Target, an HTH luxR-type domain-containing protein from Burkholderiaceae: MEQLMKREDSVPPLPLRGDARGVSPLSERECEVLRWAAAGKTSCEIGMILGVTERTINFHVASAISKLNASNKTHAAVKALLLGIIVFN

Starting antibody Fv: VH: EVQLVESGGGLVQPGGSLRLSCAASGFTFSSREMDWVRQAPGKGLEWVADVDLTEGMIIYNQRFKGRFTLSVDRSKNTLYLQMNSLRAEDTAVYYCARDGRFQSYLEYWGQGTLVTVSS VL: DIQMTQSPSSLSASVGDRVTITCKASQDIFVSVAWYQQKPGKAPKLLIYSSSSLQTGVPSRFSGSGSGTDFTLTISSLQPEDFATYYCQQYDSVLITFGQGTKVEIK

This is the structural model for those sequences.
Amino acid sequence: MEQLMKREDSVPPLPLRGDARGVSPLSERECEVLRWAAAGKTSCEIGMILGVTERTINFHVASAISKLNASNKTHAAVKALLLGIIVFN
Amino acid sequence: EVQLVESGGGLVQPGGSLRLSCAASGFTFSSREMDWVRQAPGKGLEWVADVDLTEGMIIYNQRFKGRFTLSVDRSKNTLYLQMNSLRAEDTAVYYCARDGRFQSYLEYWGQGTLVTVSS
Amino acid sequence: DIQMTQSPSSLSASVGDRVTITCKASQDIFVSVAWYQQKPGKAPKLLIYSSSSLQTGVPSRFSGSGSGTDFTLTISSLQPEDFATYYCQQYDSVLITFGQGTKVEIK
Repeated sequence: MEQLMKREDSVPPLPLRGDARGVSPLSERECEVLRWAAAGKTSCEIGMILGVTERTINFHVASAISKLNASNKTHAAVKALLLGIIVFN
Repeated sequence: EVQLVESGGGLVQPGGSLRLSCAASGFTFSSREMDWVRQAPGKGLEWVADVDLTEGMIIYNQRFKGRFTLSVDRSKNTLYLQMNSLRAEDTAVYYCARDGRFQSYLEYWGQGTLVTVSS
Repeated sequence: DIQMTQSPSSLSASVGDRVTITCKASQDIFVSVAWYQQKPGKAPKLLIYSSSSLQTGVPSRFSGSGSGTDFTLTISSLQPEDFATYYCQQYDSVLITFGQGTKVEIK
């Protein structure tokens, strides 16, 4: 909404999904981890769901936080949703 | 029965290279996390590298500055540590270990293989 | 890196004594601590994980406690086979670290 109000006629729309032309900053696994985080799962719970250690999940969270310039897991999940990198299913 | 058997250790000159192997059996190799840990004679334990075999994700102790490379042969259930540009301080017993299912404590350890770097 | 500092570096004790080894983390690691026993010439053996959970097959005289930064391994009644070096390990960080070890000698 806000982007359309500011630059409606002069800027093409941003892609809804970050990997549409290889421009996504996140790996497929990072997106999957953030989708579970957005669903309210802890890193421990995500590790059990995906069959890996909590430490492995925390590695992906840290990578996603860095790539999105976020402050924490929740912030990263919200940014990913807003940028269309992940979606609610 | 879980078994981890390290091999490939020996005497090597400074600047040389050596590849260590860890043959794993008795568990589903492709769904676990595993580590290399070393111990210099008379010294404590030092973590070297880790792999999550479910994802193929590898993490290194940066102290080794890319001289050591972890790799995996899934068809042989074998973990490797390629060590290049070896120095005297790399002299140690090298262990492989398997982590807990969901937490990274080292549940099972191999017997270790000795690497001696000496002129 | 999270530094793990063990105390003491070594100790001597008699059979039957209660032995306490401590490990201090440089930052809060909740309960992500394991303890290992290593006898001369052997690989380390897991004793305790998650600060206080006893590994299968480890005698009940071994116990662990603590959360946050301060952790303790206790041997309630030292036995001759407990002569060994003990290490703590943290796994809260992506970068795993060990304490420097505590050598337990039987008088």

The site is a mostly helical surface spanning target residues C44 to H60, with a short loop from G51 to T53. Binder residues carry the prefix H: (heavy) or L: (light) and are numbered sequentially along each chain; target residues have no prefix.

In the starting design, H:E33 and H:D50 form salt bridges with R55, while H:M57, H:I59 and L:V94 rest against F59. Each mutant is compared with the parent, the best design so far. All structures and binding changes here are computational predictions, not experimental observations.

## Mutant 1: histidine at H:102

Changing F to H at position H:102 ranks far worse. In the parent, this CDR-H3 phenylalanine lies against M48, and its backbone hydrogen-bonds to that of E54. Histidine keeps a flat ring but is smaller and more polar, which probably suits the methionine less well. The mutant has no reliable pose to confirm this.

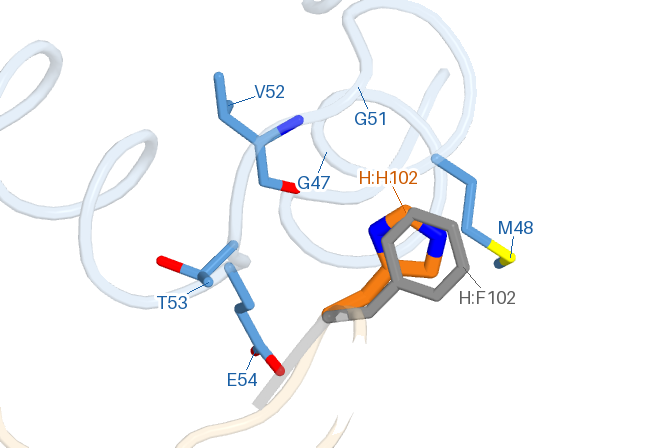
F to H at position H:102 near M48 and E54, with the old side chain gray, the new one orange and target residues blue. The close-ups each come from a single predicted structure, whose polar contacts are dashed; a bond that most other predictions lack is treated as absent in the text.

## Mutant 2: lysine at H:102

With F to K at position H:102, the design again ranks far worse. Its placement on the target is uncertain, but a flexible chain ending in a charge seems a poor replacement for the broad nonpolar face that covers M48.

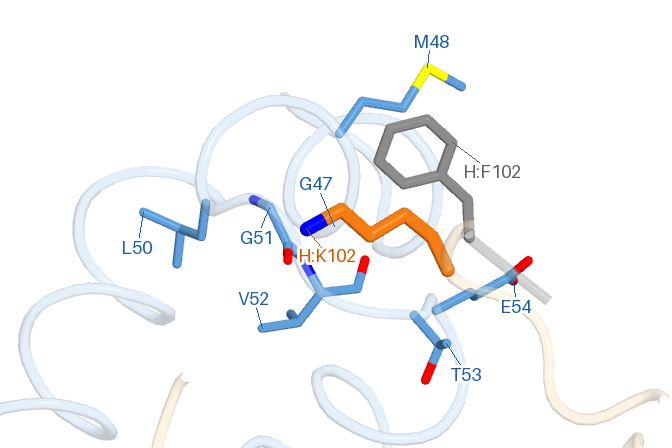
F to K at position H:102, overlaid on the parent's pose near M48, G51 and E54.

## Mutant 3: arginine at H:102

The substitution F to R at position H:102 also ranks far worse, and its contacts cannot be assigned. Arginine has a planar tip, but a charged one. Together with histidine and lysine, it suggests that the surface around M48 prefers a hydrophobic partner.

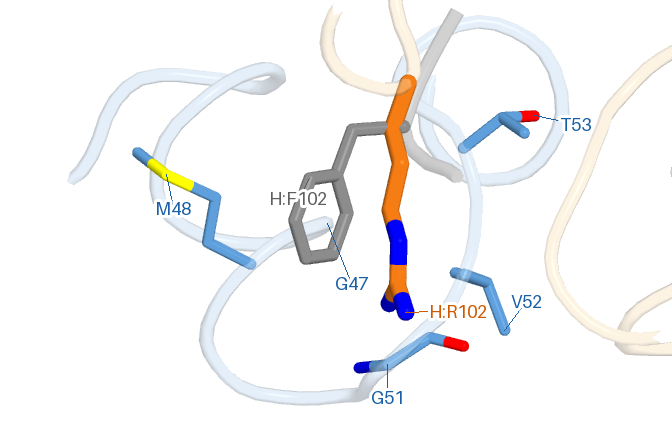
F to R at position H:102, beside G47, M48 and G51.

## Mutant 4: H:101, L:93 and L:96

This mutant combines R to K at position H:101, S to L at position L:93 and I to Y at position L:96, and it ranks worse. In the parent, H:R101 only grazes V52 and T53, L:S93 makes a backbone hydrogen bond to R55, and L:I96 leans on that same arginine. Larger CDR-L3 side chains might crowd R55, but no dependable structure emerges and no substitution can be singled out.

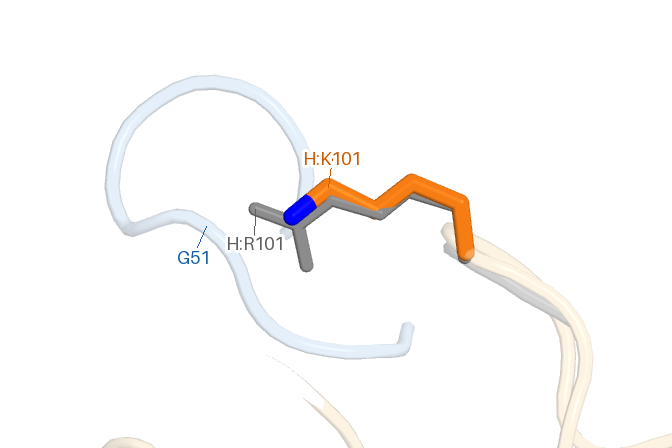
R to K at position H:101, overlaid on the parent's pose near G51.

## Mutant 5: H:54, H:55 and H:102

Together, T to K at position H:54, E to A at position H:55 and F to H at position H:102 rank far worse. The parent's H:T54 touches V52, while H:E55 pairs with R29 and hydrogen-bonds to H60. The new contacts are unresolved. Since the histidine is already costly alone, this says little about the CDR-H2 substitutions.

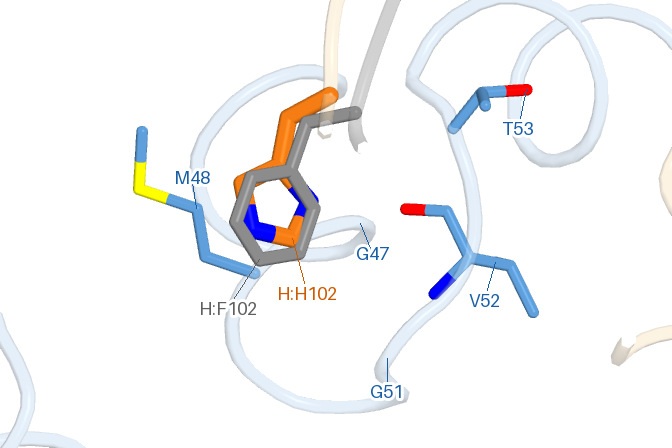
F to H at position H:102 in this combination, with M48, G51 and V52.

## Mutant 6: H:33, H:54 and H:102

A mutant carrying E to T at position H:33, T to K at position H:54 and F to H at position H:102 ranks far worse. H:E33, in CDR-H1, hydrogen-bonds to T53 as well as pairing with R55. A short, neutral threonine cannot supply that salt bridge. However, the pose is uncertain, and the histidine alone could account for the result.

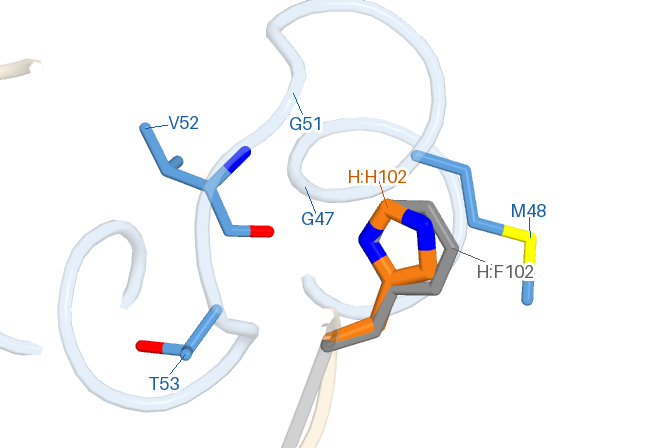
F to H at position H:102 in this combination, near G47, M48 and T53.

## Mutant 7: H:55, H:101 and L:94

Combining E to G at position H:55, R to N at position H:101 and V to I at position L:94 ranks far worse. Glycine removes the acid facing R29 and may loosen CDR-H2. The other substitutions alter a glancing contact with the target loop and enlarge a side chain beside F59. Their effects cannot be separated, and the modelled complex is unreliable.

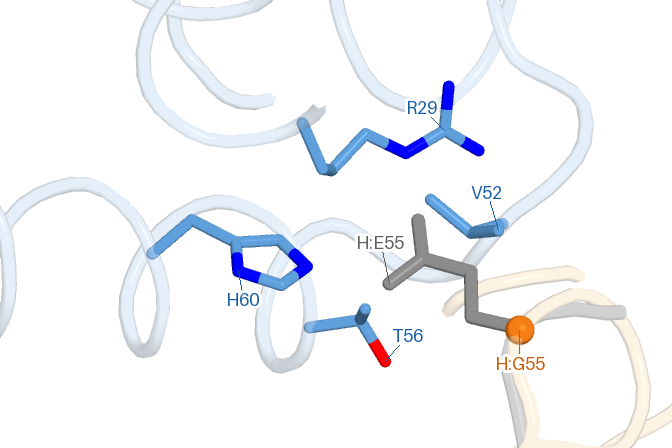
E to G at position H:55, overlaid on the parent's pose with R29, V52, T56 and H60.

## Mutant 8: glycine at H:104

On its own, S to G at position H:104 ranks far worse. The serine sits against R55 in the parent, whereas the mutant has no settled pose. Glycine both deletes the side chain and frees the backbone, so either lost packing or a more mobile CDR-H3 could be responsible.

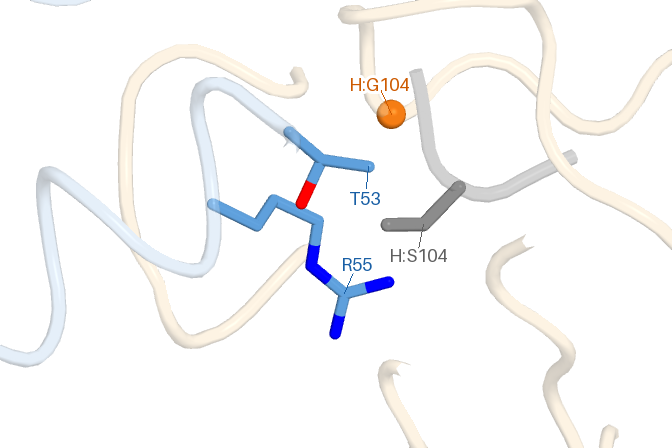
S to G at position H:104, beside T53 and R55.

## Mutant 9: aspartate at H:55

After E to D at position H:55, the design ranks far worse. The parent's glutamate lies along V52 and reaches both R29 and H60. Aspartate retains the charge but is one methylene shorter, so it may fall short of those partners. With the new geometry in doubt, that remains an inference.

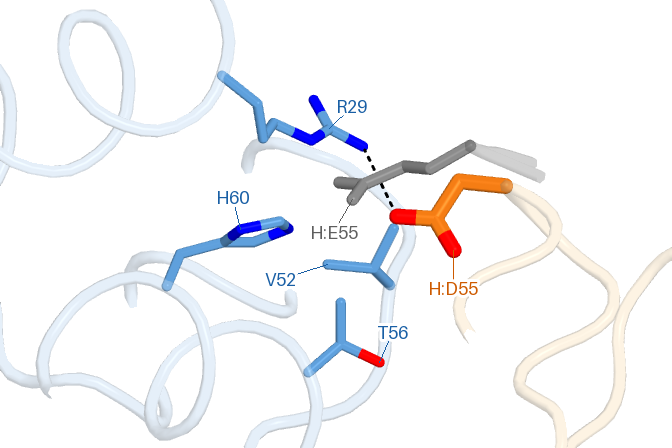
E to D at position H:55, among R29, V52, T56 and H60.

## Mutant 10: H:33, H:101 and H:102

Here E to L at position H:33 joins R to Q at position H:101 and F to N at position H:102, and the mutant ranks far worse. It puts a nonpolar group where an acid meets R55, and a small amide where a ring covers M48. Either mismatch could matter, though there is no trustworthy structure to consult.

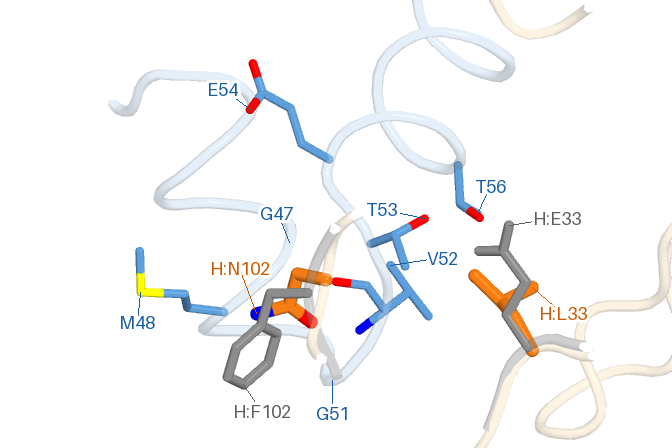
F to N at position H:102 and E to L at position H:33, overlaid on the parent's pose near M48, T53 and T56.

## Mutant 11: alanine at H:55

Alone, E to A at position H:55 ranks far worse. A methyl group can form neither the salt bridge to R29 nor the hydrogen bond to H60. Although the mutant cannot be placed with confidence, the starting design appears to depend on this glutamate. That design remains the parent.

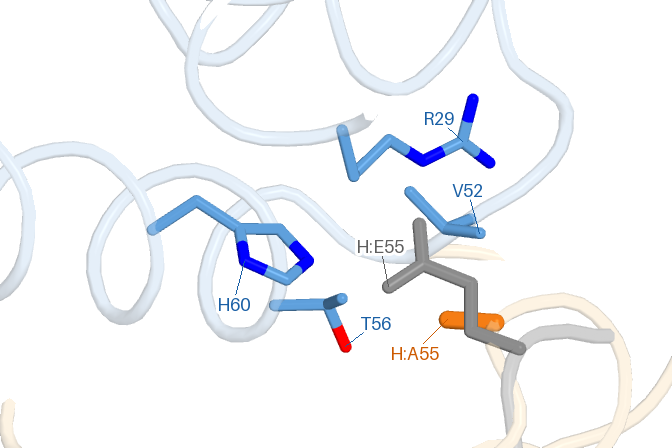
E to A at position H:55, overlaid on the parent's pose near R29 and H60.

## Mutant 12: arginine at L:30

Changing F to R at position L:30 ranks better. The CDR-L1 phenylalanine has no consistent contact with the target, but arginine forms a salt bridge with E54. Elsewhere, H:E33 gains a hydrogen bond to T56. The likely benefit is that a long, positive side chain brings an unused position within reach of a target acid. This mutant becomes the parent.

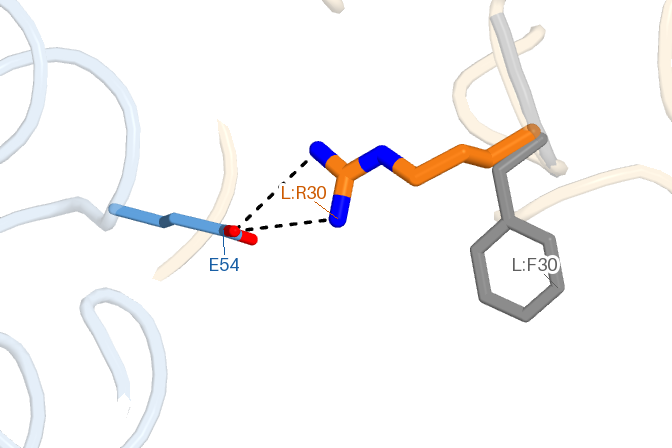
F to R at position L:30 beside E54, with the old binder overlaid on the new pose.

## Mutant 13: lysine at H:54

With T to K at position H:54, the design ranks better. Lysine preserves threonine's contact with V52 and adds a hydrogen bond to the backbone of L50, plausibly because its longer chain can pack while its amine reaches a carbonyl. Nearby, H:D52 and H:E55 pick up contacts with T56 relative to the parent, and H:E55 stops packing against H60.

This lysine also appears in mutants 5 and 6, where its companions may have masked any benefit. It is now carried forward with L:R30.

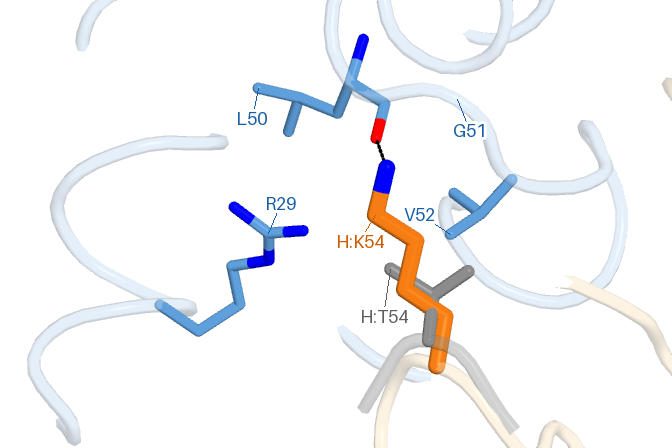
T to K at position H:54, with R29, L50, G51 and V52.

## Mutant 14: tyrosine at H:52

The substitution D to Y at position H:52 ranks far worse. Aspartate nestles against T56 and hydrogen-bonds to it, whereas tyrosine makes no lasting target contact. The bulky ring probably cannot take the place of a compact acceptor beside the threonine hydroxyl. The parent keeps H:D52.

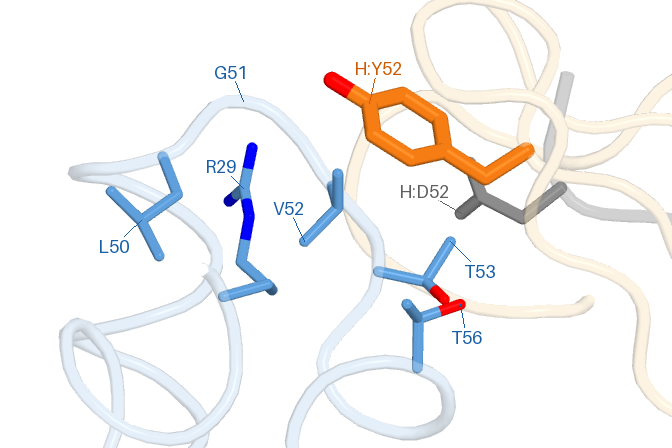
D to Y at position H:52, near V52, T53 and T56.

## Mutant 15: H:55, L:94 and L:95

Together, E to A at position H:55, V to I at position L:94 and L to F at position L:95 rank better, and all three pass into the parent. Alanine gives up the bonds to R29 and H60 and merely brushes T56 and H60. Isoleucine keeps valine's backbone hydrogen bond to R55 and its contact with F59, while adding packing against R55 and N58. Neither residue at L:95 steadily touches the target.

Around R55, H:D35 and H:D99 gain salt bridges and L:S93 loses its hydrogen bond. Closer enclosure of R55 may offset the missing glutamate, or L:R30 and H:K54 may have made it dispensable. No single substitution can be credited, and the contrast with mutant 11 shows how much context matters.

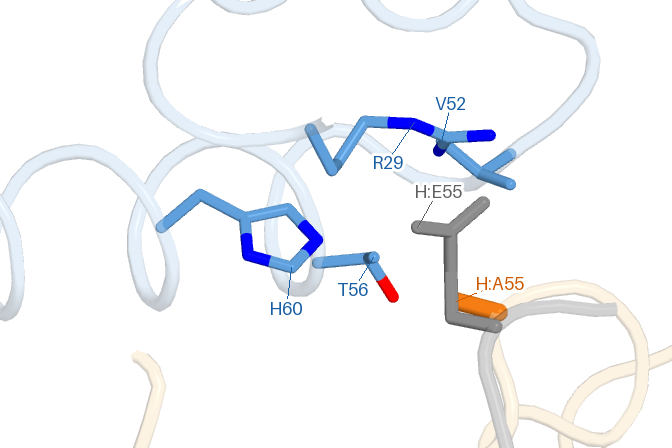
E to A at position H:55 in this combination, with R29, V52, T56 and H60.

## Mutant 16: asparagine at H:50

After D to N at position H:50, the design ranks far worse, so the parent stands. Asparagine still lies against R55, but a neutral hydrogen bond replaces the salt bridge. A new hydrogen bond from H:E33 to the T53 backbone does not make up the difference. Because aspartate and asparagine are so alike in shape, the lost charge is the likeliest cause.

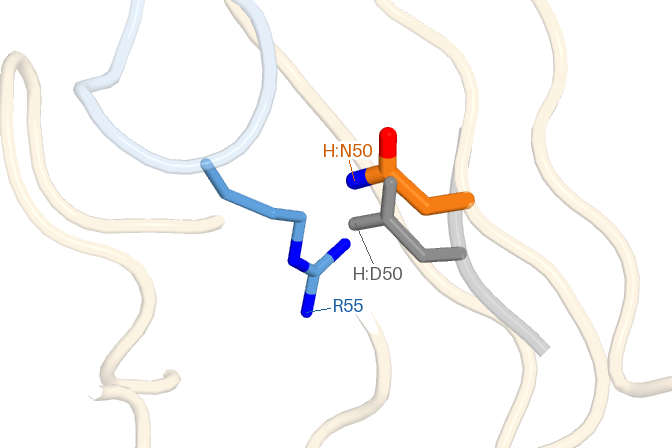
D to N at position H:50, beside R55.

## The resulting design and its interface

The best design is mutant 15, which ranks far better than the start. It carries the new residues H:K54, H:A55, L:R30, L:I94 and L:F95.

Final sequence: VH: EVQLVESGGGLVQPGGSLRLSCAASGFTFSSREMDWVRQAPGKGLEWVADVDLKAGMIIYNQRFKGRFTLSVDRSKNTLYLQMNSLRAEDTAVYYCARDGRFQSYLEYWGQGTLVTVSS VL: DIQMTQSPSSLSASVGDRVTITCKASQDIRVSVAWYQQKPGKAPKLLIYSSSSLQTGVPSRFSGSGSGTDFTLTISSLQPEDFATYYCQQYDSIFITFGQGTKVEIK

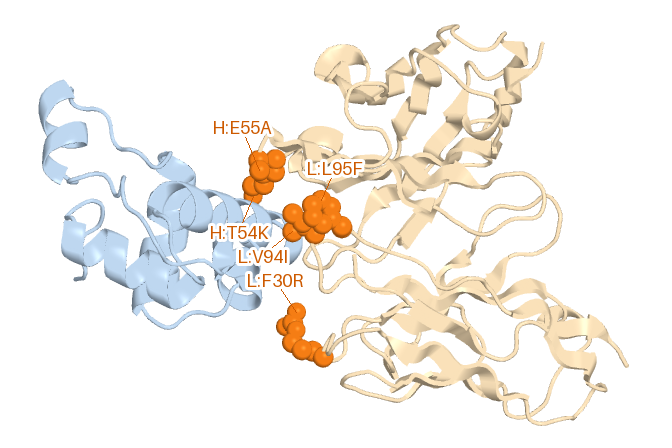
The whole final complex, with the target pale blue, the binder pale orange and side chains that differ from the start as orange spheres.

The predictions favor an acidic pocket around R55, built from H:E33, H:D35, H:D50 and H:D99 and lined by H:W47, H:S104 and L:I94. The case for negative charge is clearest at H:50. Neighboring E54 calls for the opposite chemistry, a long positive side chain at L:30, alongside the hydrogen bond from H:Q103.

Nonpolar contacts flank this charged center: phenylalanine at H:102 covers M48 and G51, while H:M57, H:I59 and L:I94 gather around F59. A compact acceptor at H:52 suits T56. Lysine is favored at H:54 beside V52, although its hydrogen bond to L50 is absent from the final model.

For predicted binding, the changes to avoid are polar or charged residues at H:102, neutralizing H:50, a bulky ring at H:52 and glycine at H:104. Shortening H:E55 calls for caution, since it is costly in the starting design and tolerated here only alongside the other final substitutions.